The target was the DUF4097 domain-containing protein from Formimonas warabiya.

Target sequence: MIVFLMDKRSGGEVIPEETVSGSIVTEPFSAIEMQNDVADINILYGNEYSVGYTTYEHPICTIKEGKLVIANTVEGGFVADVGKILSDIHITITVPQDVILDSIVIDSKIGKIKVDSMNAQQITVNGEMGLIHMPNIICTGLNVENKAGDVVVSGVVDGNIDIWLQTGNISLNLPKSQEKYIATLGSGLGNVILNDKSVSVVKRQGDGPYQMIAQVNIGDVVIKMD

Starting nanobody (VHH), numbered sequentially like the target: QVQLQESGGGLVQPGGSLRLSCAASGDTSNFRSLGWYRQSPGKQRELVATIFSDGSTEHVYSVKGRFTISRENAKNAWYLQMNSLKPEDTGVYYCHANSRREPFSWGQGTQVTVSS

The predicted pose of the binder on its target:
Amino acid sequence: MIVFLMDKRSGGEVIPEETVSGSIVTEPFSAIEMQNDVADINILYGNEYSVGYTTYEHPICTIKEGKLVIANTVEGGFVADVGKILSDIHITITVPQDVILDSIVIDSKIGKIKVDSMNAQQITVNGEMGLIHMPNIICTGLNVENKAGDVVVSGVVDGNIDIWLQTGNISLNLPKSQEKYIATLGSGLGNVILNDKSVSVVKRQGDGPYQMIAQVNIGDVVIKMD
Amino acid sequence: QVQLQESGGGLVQPGGSLRLSCAASGDTSNFRSLGWYRQSPGKQRELVATIFSDGSTEHVYSVKGRFTISRENAKNAWYLQMNSLKPEDTGVYYCHANSRREPFSWGQGTQVTVSS
Repeated sequence: MIVFLMDKRSGGEVIPEETVSGSIVTEPFSAIEMQNDVADINILYGNEYSVGYTTYEHPICTIKEGKLVIANTVEGGFVADVGKILSDIHITITVPQDVILDSIVIDSKIGKIKVDSMNAQQITVNGEMGLIHMPNIICTGLNVENKAGDVVVSGVVDGNIDIWLQTGNISLNLPKSQEKYIATLGSGLGNVILNDKSVSVVKRQGDGPYQMIAQVNIGDVVIKMD
Repeated sequence: QVQLQESGGGLVQPGGSLRLSCAASGDTSNFRSLGWYRQSPGKQRELVATIFSDGSTEHVYSVKGRFTISRENAKNAWYLQMNSLKPEDTGVYYCHANSRREPFSWGQGTQVTVSS
């Protein structure tokens, strides 16, 4: 799978042979903003505010007015052989257990994104290639766009949901949330499964105060919210 | 409800070119994606190319370098320029539009035949 993404080179054959690592205990922050070319991203609770990484180049990490801003860029292109070392390329952000973030904003080209059990007001992810997995989250707004790779979310969302995916499956498991939403669900080539029942395109179904929009061009939309 | 109309299909020799057009009669100003799909005889419908709301495009690997999707500014129309056509490009081409309020509108299809 990664081979197809690595076929598009610009400027020649660039294969990073080395990685760099770092670990930083940071000042407190209440918001995260990431720009990521290539790395798996993990955001989770732990003992302190920290950023750890193993990447091809040192990411630029700054905190300004309570916002952690990370830029992980790799100049040049990738070839297929680079993809075989992806399991070690990552950025991990840790936040103390009782913190509620104001926002998580991730713009990512290549890599898995895991937002693990986080409590945040707004979560926004713009991905291109990779799984987006948000198990057991609590938030009041969720916006996800991804080109290729599944979007898998579970937890509680007390606000609008807007998920769009070009290729892959959208899976939302939001128990006892049926009454929260007016749902618009669709698949171009694939199935829409709502509460274990196959349905056609769903346009503004329900009476809730929030919008749920989940749409995929190629793949399935699976929503369980009863 | 958005209605979509394809045009520009036809019979062409291998190596030739065609330009497909999709005209929309409803509001596509808030589109999420606009695109082209095709269905070859005996096969399932497949994606060919997509334009996203930010102006970026994606093309399926088999048509990269030969086909170009485009949209005219301020028009409810988008196009598929098809160059270096091969017999395997033969099929019915469908345009589609997706928006938050009106998911997955389809045109009726236009036939493209690449044959000596």

All structures and effects described here came from comparing computer-predicted complexes, and none was measured.

## Design 1: Ser56→Arg and Phe104→Val

For the binder carrying Ser56→Arg and Phe104→Val, association with the target was predicted to be disfavored relative to the parent, the best design so far and here the starting nanobody. In the parent, Ser56 in CDR2 only grazed the target's Lys147, while Phe104 in CDR3 lay against target residues Gly186 to Gly188, Val216 and Asn217.

The variant could not be placed on the target with confidence. Arginine may have been repelled by Lys147, or valine may have fitted the CDR3 site poorly, but the paired edits left the cause open. Both were dropped.

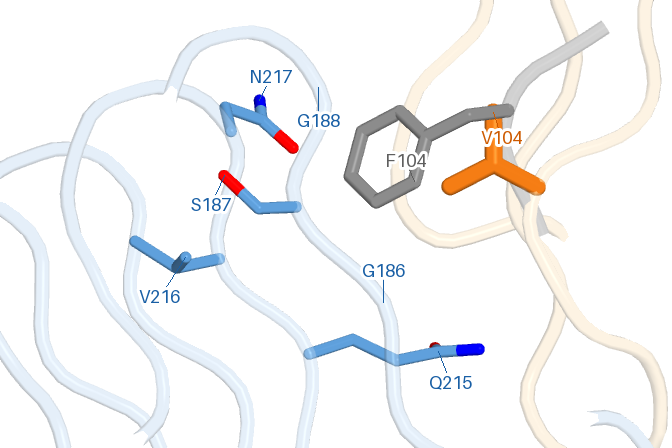
Phe104→Val near target Gly186 to Gly188 and Gln215 to Asn217, with the old side chain gray, the new one orange and target residues blue. In every panel, a dashed line is a polar contact in that particular model; the text counts only contacts that most of the models share.

## Design 2: Phe52→Val and Asn98→Asp

The Phe52→Val, Asn98→Asp variant lost predicted affinity. Phe52 in CDR2 had rested against the target's Lys147, Trp164 and Gln166, and Asn98 in CDR3 had sat at the fringe of the target's Trp164, Gln215 and Asn217.

No reliable pose emerged. Valine lacks the broad face that lets a ring cover several neighbors, and aspartate added a charge beside uncharged target residues. Either could have been costly, and the parent stayed.

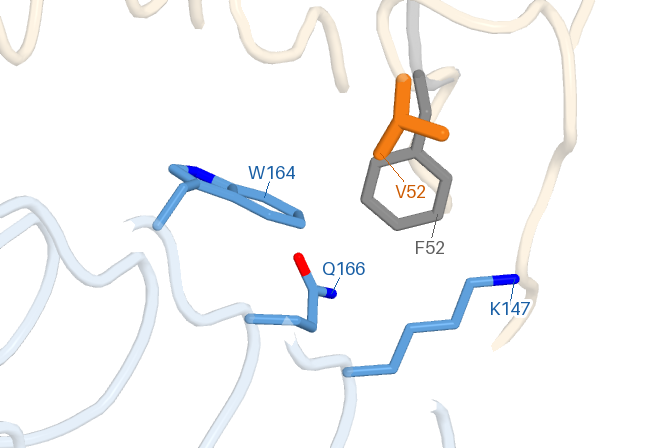
Phe52→Val laid onto the earlier design's pose, with target Lys147, Trp164 and Gln166.

## Design 3: Pro103→Thr

In the Pro103→Thr variant, modelled recognition of the target improved over the parent. Pro103 in CDR3 had nestled among the target's Thr184, Val201, Lys203 and Gln215, whereas threonine kept only the contact with Val201.

The gains appeared elsewhere: binder Asn98 formed a hydrogen bond to target Trp164, and the framework's Trp106 settled against target Leu189. Proline restricts the backbone, so replacing it may have let this version of the loop reseat itself. This design became the parent.

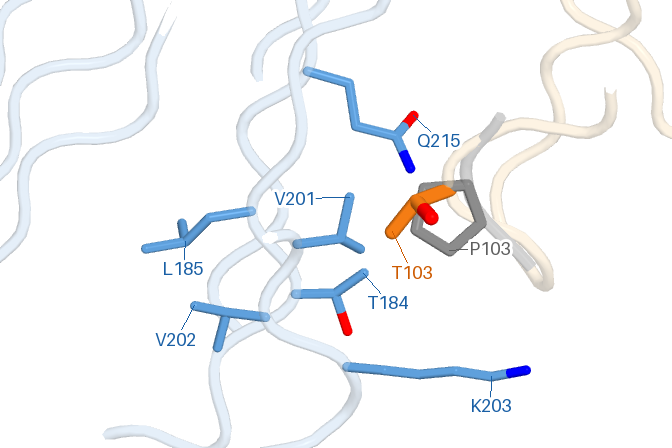
Pro103→Thr with target Thr184, Val201, Lys203 and Gln215.

## Design 4: Ser33→Arg and Arg101→Asn

In our computational screen, Ser33→Arg with Arg101→Asn was predicted to weaken binding greatly. Ser33 in CDR1 had been hydrogen-bonded to the target's Asn217, while Arg101 in CDR3 had only brushed the target's Lys203.

The variant's position on the target was uncertain. A long arginine could have crowded a site where serine bonded at short range, although a contribution from Asn101 could not be excluded. Neither edit was kept.

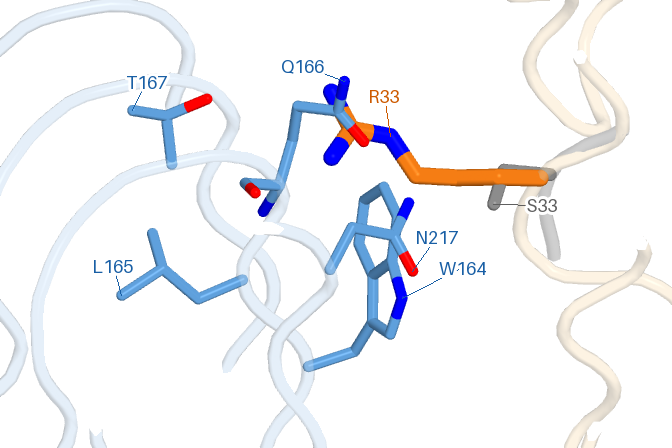
Ser33→Arg laid onto the earlier design's pose, with target Trp164, Gln166 and Asn217.

## Design 5: Asn98→Ser

Carrying Asn98→Ser, the binder was predicted to form a stronger interaction with the target than the parent did. Serine preserved the hydrogen bond to the target's Trp164 with a shorter side chain.

Other contacts shifted. Binder Asp54 gained a salt bridge to target Lys147, and a backbone hydrogen bond to target Gln215 passed from binder Ser99 to Glu102. The smaller residue may have allowed the loops to settle more favorably. Ser98 was carried forward.

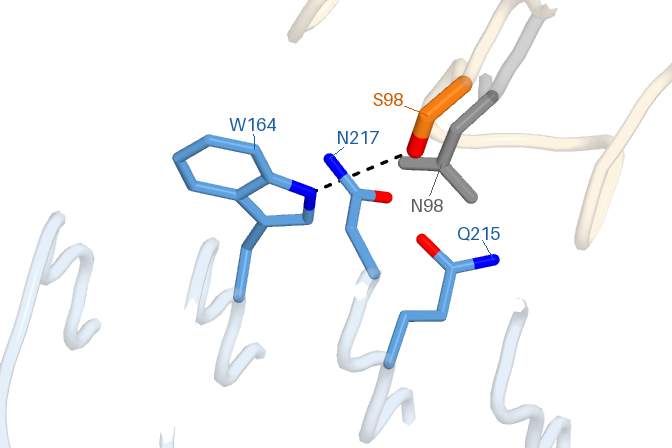
Asn98→Ser with target Trp164, Gln215 and Asn217.

## Design 6: Ser33→Asp and Ser98→Tyr

With Ser33→Asp and Ser98→Tyr, computed association with the target was strongly disfavored relative to the parent. Both serines had met the target's Trp164: Ser33 lay against it while bonding to target Asn217, and Ser98 was hydrogen-bonded to it.

No dependable complex was obtained. Adding a charge and a large ring around the same tryptophan plausibly spoiled a close fit, though their effects could not be separated. The parent was retained.

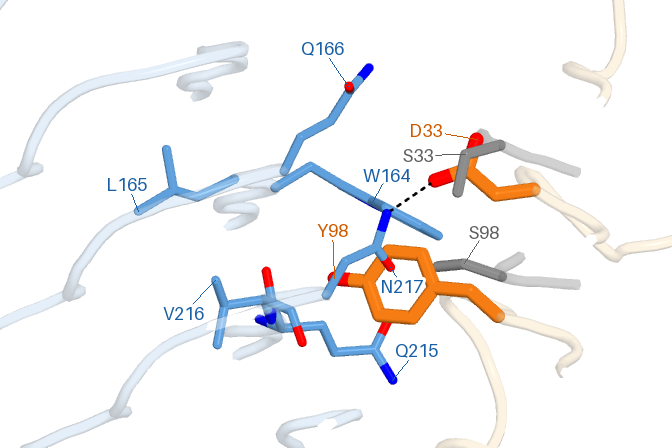
Ser98→Tyr and Ser33→Asp with target Trp164, Gln166, Gln215 and Asn217.

## Design 7: Glu58→Gln

The Glu58→Gln variant kept about the same predicted affinity. Glu58 in CDR2 had made only glancing contact with the target's Gln166, and glutamine formed a hydrogen bond to it.

An extra hydrogen bond need not bring a net gain, since polar groups give up bonds to water to make it. The charge at this position also appeared dispensable. With no clear advantage, the edit was not adopted.

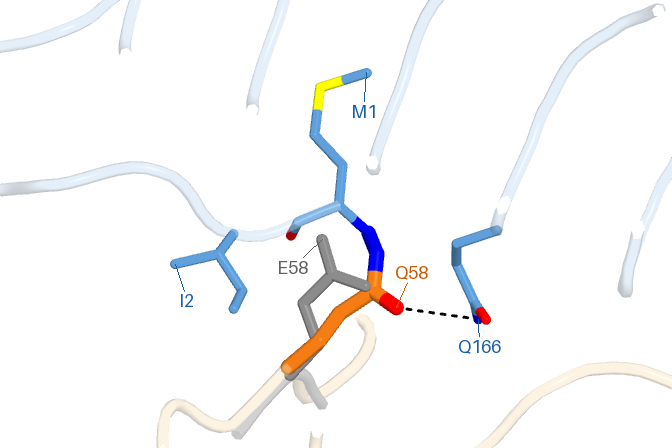
Glu58→Gln with target Met1, Ile2 and Gln166.

## Design 8: Asp54→Arg and Ser98→Asp

In the Asp54→Arg, Ser98→Asp variant, predicted recognition was far poorer than in the parent. Asp54 in CDR2 had paired with the target's Lys147, despite lying near the like-charged target Glu128. Ser98 had bonded to the target's Trp164.

The binder found no convincing placement. Arginine might have suited Glu128, but would have turned the attraction to Lys147 into repulsion. Aspartate again put a charge beside Trp164, so either edit could have been responsible. Both were discarded.

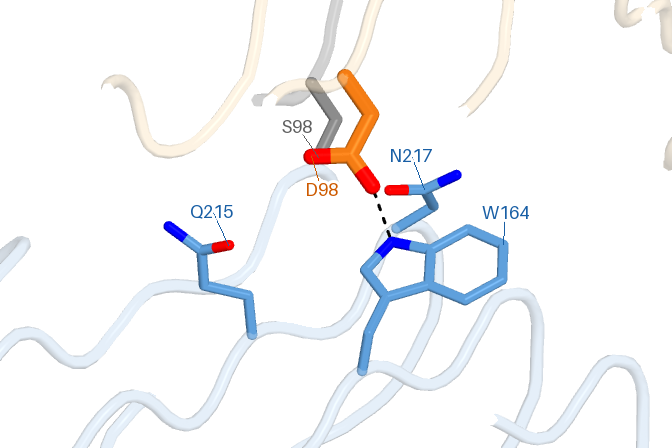
Ser98→Asp with target Trp164, Gln215 and Asn217.

## Design 9: Ser98→Gly and Phe104→Leu

Ser98→Gly with Phe104→Leu was predicted to weaken binding sharply. Glycine removed the hydroxyl available for bonding to the target's Trp164, and leucine replaced a ring that had spanned target Gly186 to Gly188 and Gln215 to Asn217.

The resulting pose was too uncertain to interpret. Glycine might also have loosened CDR3, and the result did not establish whether the ring at 104 was needed. The parent stood.

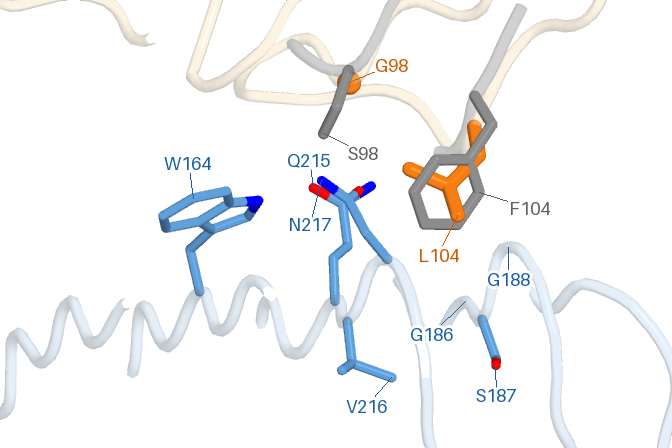
Phe104→Leu and Ser98→Gly with target Trp164, Gly186 to Gly188 and Gln215 to Asn217.

## Design 10: Ser98→Pro

Carrying Ser98→Pro, the binder formed a much weaker modelled interaction than the parent. Ser98 had been hydrogen-bonded to the target's Trp164, whereas the proline variant had no well-defined pose.

Proline has neither a hydroxyl nor a backbone NH, and it constrains the loop. This single edit showed that position 98 was sensitive, probably through bonding, loop shape or both. Serine stayed.

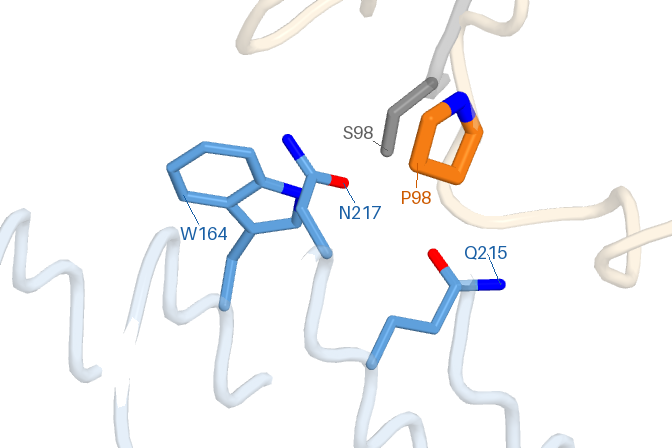
Ser98→Pro with target Trp164, Gln215 and Asn217.

## Design 11: Thr50→Asp

For the binder carrying Thr50→Asp, predicted association was heavily disfavored relative to the parent. Both threonine and aspartate at this CDR2 position formed a hydrogen bond to the target's Gln166, so the contacts did not explain the loss.

One possibility was the cost of partly burying a carboxylate without a positive partner. Preserving a hydrogen bond was not enough, and the edit was rejected.

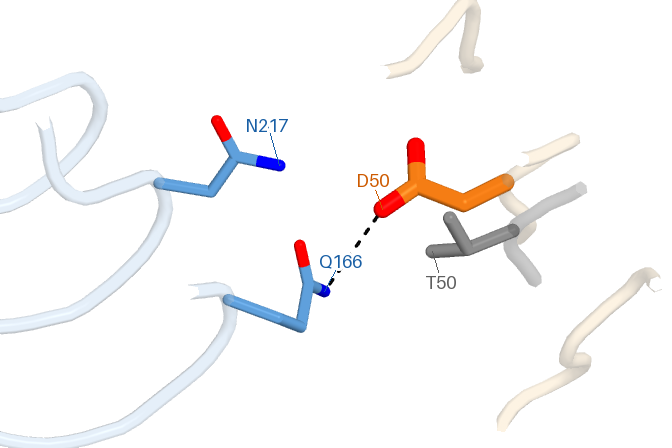
Thr50→Asp with target Gln166 and Asn217.

## Design 12: Arg101→Phe and Phe104→Ser

The Arg101→Phe, Phe104→Ser variant gained predicted affinity. Arg101 had only skimmed the target's Arg204, while phenylalanine lay against the target's Ile213. Ser104 gave up the old ring's broad contact and just reached target Ser187 and Gly188. Binder Ser99 regained its backbone hydrogen bond to target Gln215.

Trading a positive charge near Arg204 for a hydrophobic contact was a plausible benefit, but neither edit was tested alone. In this setting, position 104 did not require a ring. Both edits entered the parent.

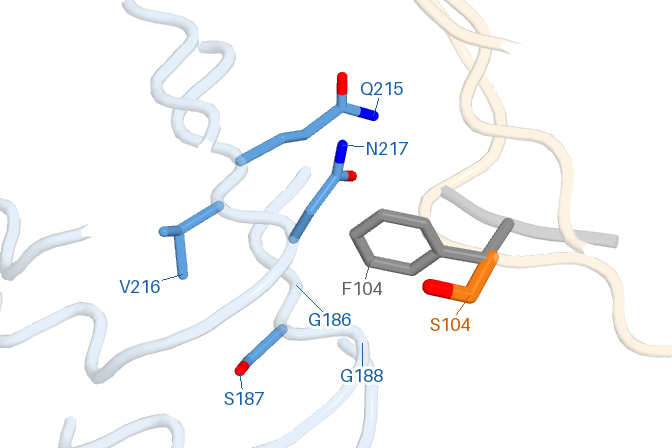
Phe104→Ser with target Gly186 to Gly188 and Gln215 to Asn217.

## Design 13: Phe52→Trp and Ser98→Thr

With Phe52→Trp and Ser98→Thr, modelled recognition was much poorer than in the parent. Tryptophan kept phenylalanine's contacts with the target's Lys147, Trp164 and Gln166. Threonine touched Trp164 but lacked the hydrogen bonds that Ser98 had made to it and to target Asn217.

Binder Asp54 and Ser56 also lost their salt bridge and hydrogen bond, respectively, to Lys147. Both edits added bulk, and either may have pushed polar partners out of alignment. Neither was kept.

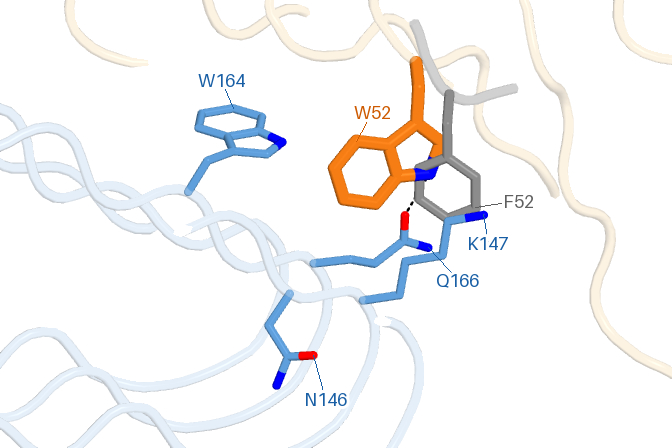
Phe52→Trp with target Asn146, Lys147, Trp164 and Gln166.

## Design 14: Thr28→Ile and Thr103→Pro

In our screen, Thr28→Ile with Thr103→Pro was predicted to strengthen binding. Position 28 in CDR1 made no lasting target contact with either side chain. Thr103 had touched the target's Gly186 and Val201, and the restored proline fitted against the target's Thr184, Val201 and Lys203.

Removing this proline had helped in design 3, but positions 98, 101 and 104 had since changed. The preference at 103 may therefore have depended on the surrounding loop, although an indirect effect of Ile28 remained possible. Both edits were carried forward.

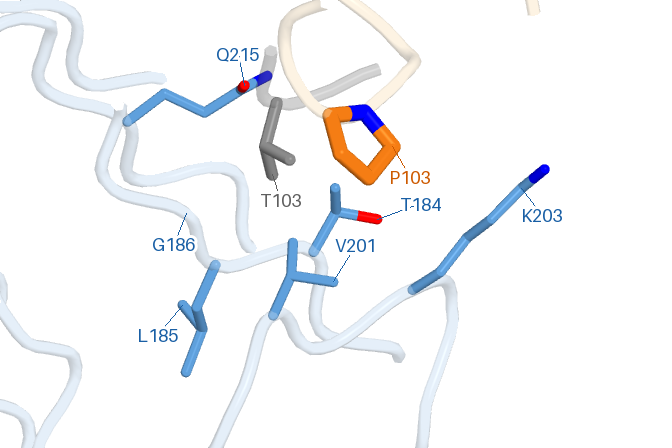
Thr103→Pro with target Thr184, Gly186, Val201 and Lys203.

## Design 15: Phe52→Thr

Carrying Phe52→Thr, the binder was predicted to interact far more weakly than the parent. The ring's contacts with the target's Lys147, Trp164 and Gln166 vanished, and threonine held no consistent contact of its own.

Binder Asp54 and Ser56 also let go of Lys147. Neither a new contact between binder Arg100 and target Ile213 nor the separation of Asp54 from target Glu128 compensated. Phe52 appeared both to cover the target and to position neighboring polar groups, and it was retained.

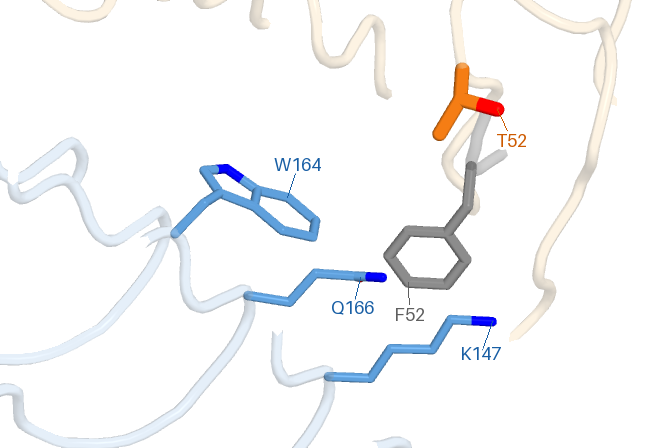
Phe52→Thr with target Lys147, Trp164 and Gln166.

## Design 16: Ser33→Trp

For the binder carrying Ser33→Trp, computed association was strongly disfavored. Serine had fitted against the target's Trp164 and bonded to its Asn217, whereas the tryptophan variant gave no trustworthy pose.

The indole was probably too large for the space. Together with the earlier arginine and aspartate variants, this suggested a site suited to a small, neutral, polar residue. The parent was unchanged.

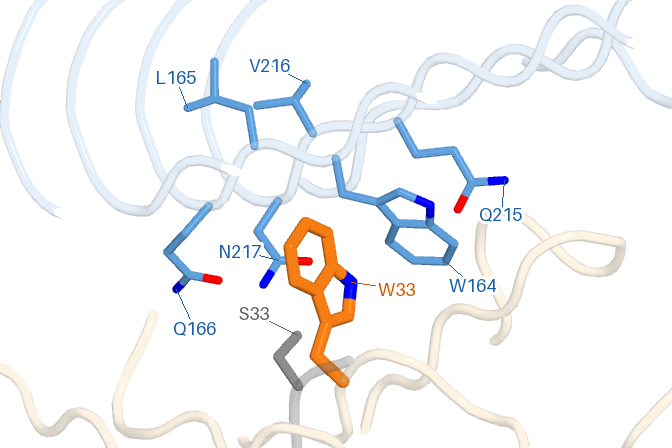
Ser33→Trp with target Trp164, Gln166 and Asn217.

## Design 17: Thr50→Arg and Asp54→Leu

The Thr50→Arg, Asp54→Leu variant lost much of its predicted affinity. Thr50 had bonded to the target's Gln166, and Asp54 had formed a salt bridge with the target's Lys147.

The complex could not be modelled with confidence. Leucine removed the charge near target Glu128 but could not pair with Lys147, while arginine brought bulk and charge to position 50. Either may have contributed, and both were dropped.

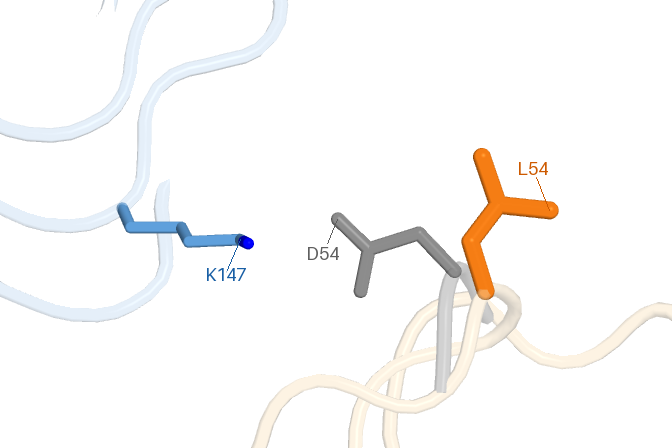
Asp54→Leu laid onto the earlier design's pose, with target Lys147.

## The resulting binder

Design 14 was the best overall, with a confidently modelled interface and much stronger predicted binding than the start. It carried Thr28→Ile, Asn98→Ser, Arg101→Phe and Phe104→Ser, with position 103 back at proline.

Final sequence: QVQLQESGGGLVQPGGSLRLSCAASGDISNFRSLGWYRQSPGKQRELVATIFSDGSTEHVYSVKGRFTISRENAKNAWYLQMNSLKPEDTGVYYCHASSRFEPSSWGQGTQVTVSS

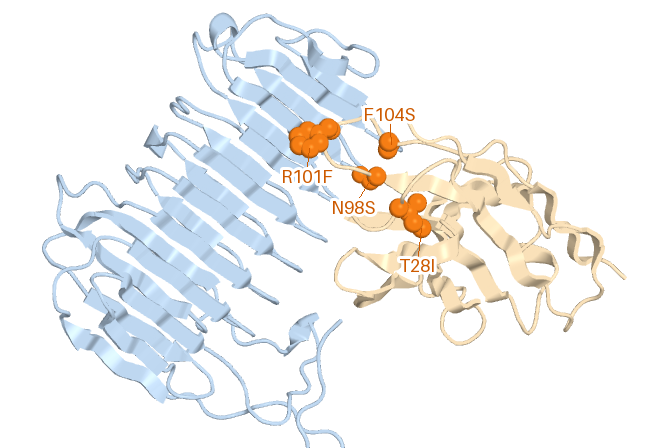
The whole final complex, with the target pale blue, the binder pale orange and side chains that differ from the start shown as orange spheres.

## What the target wanted

Around the target's Trp164 and Asn217, the predictions favored small, neutral hydrogen-bonding residues, with serine at binder positions 33 and 98. Beside them, they favored Phe52 against target Lys147, Trp164 and Gln166, and neutral Thr50 bonded to Gln166. Binder Asp54 and Ser56 held Lys147, while position 58 accepted glutamate or glutamine.

In CDR3, the favored combination put Phe101 against target Ile213 and Pro103 against target Thr184, Val201 and Lys203, with a small Ser104, though these choices were not isolated. Other contacts in the final model were never edited. Binder Arg32 and Arg100 paired with target Asp162, binder Glu102 paired with target Lys203 and Arg204, and the CDR3 backbone bonded to target Gln215. Framework residues Tyr37, Arg45, Leu47 and Trp106 together covered the target's hydrophobic Leu189 and Ile218.

The predictions argued most directly against a bulky residue at 33, proline at 98, a negative charge at 50 and loss of the ring at 52. Paired edits also cautioned against bulk or charge at 98 and against giving up the acid at 54. Overall, they favored a close fit around Trp164 that left the bonds to Lys147 intact.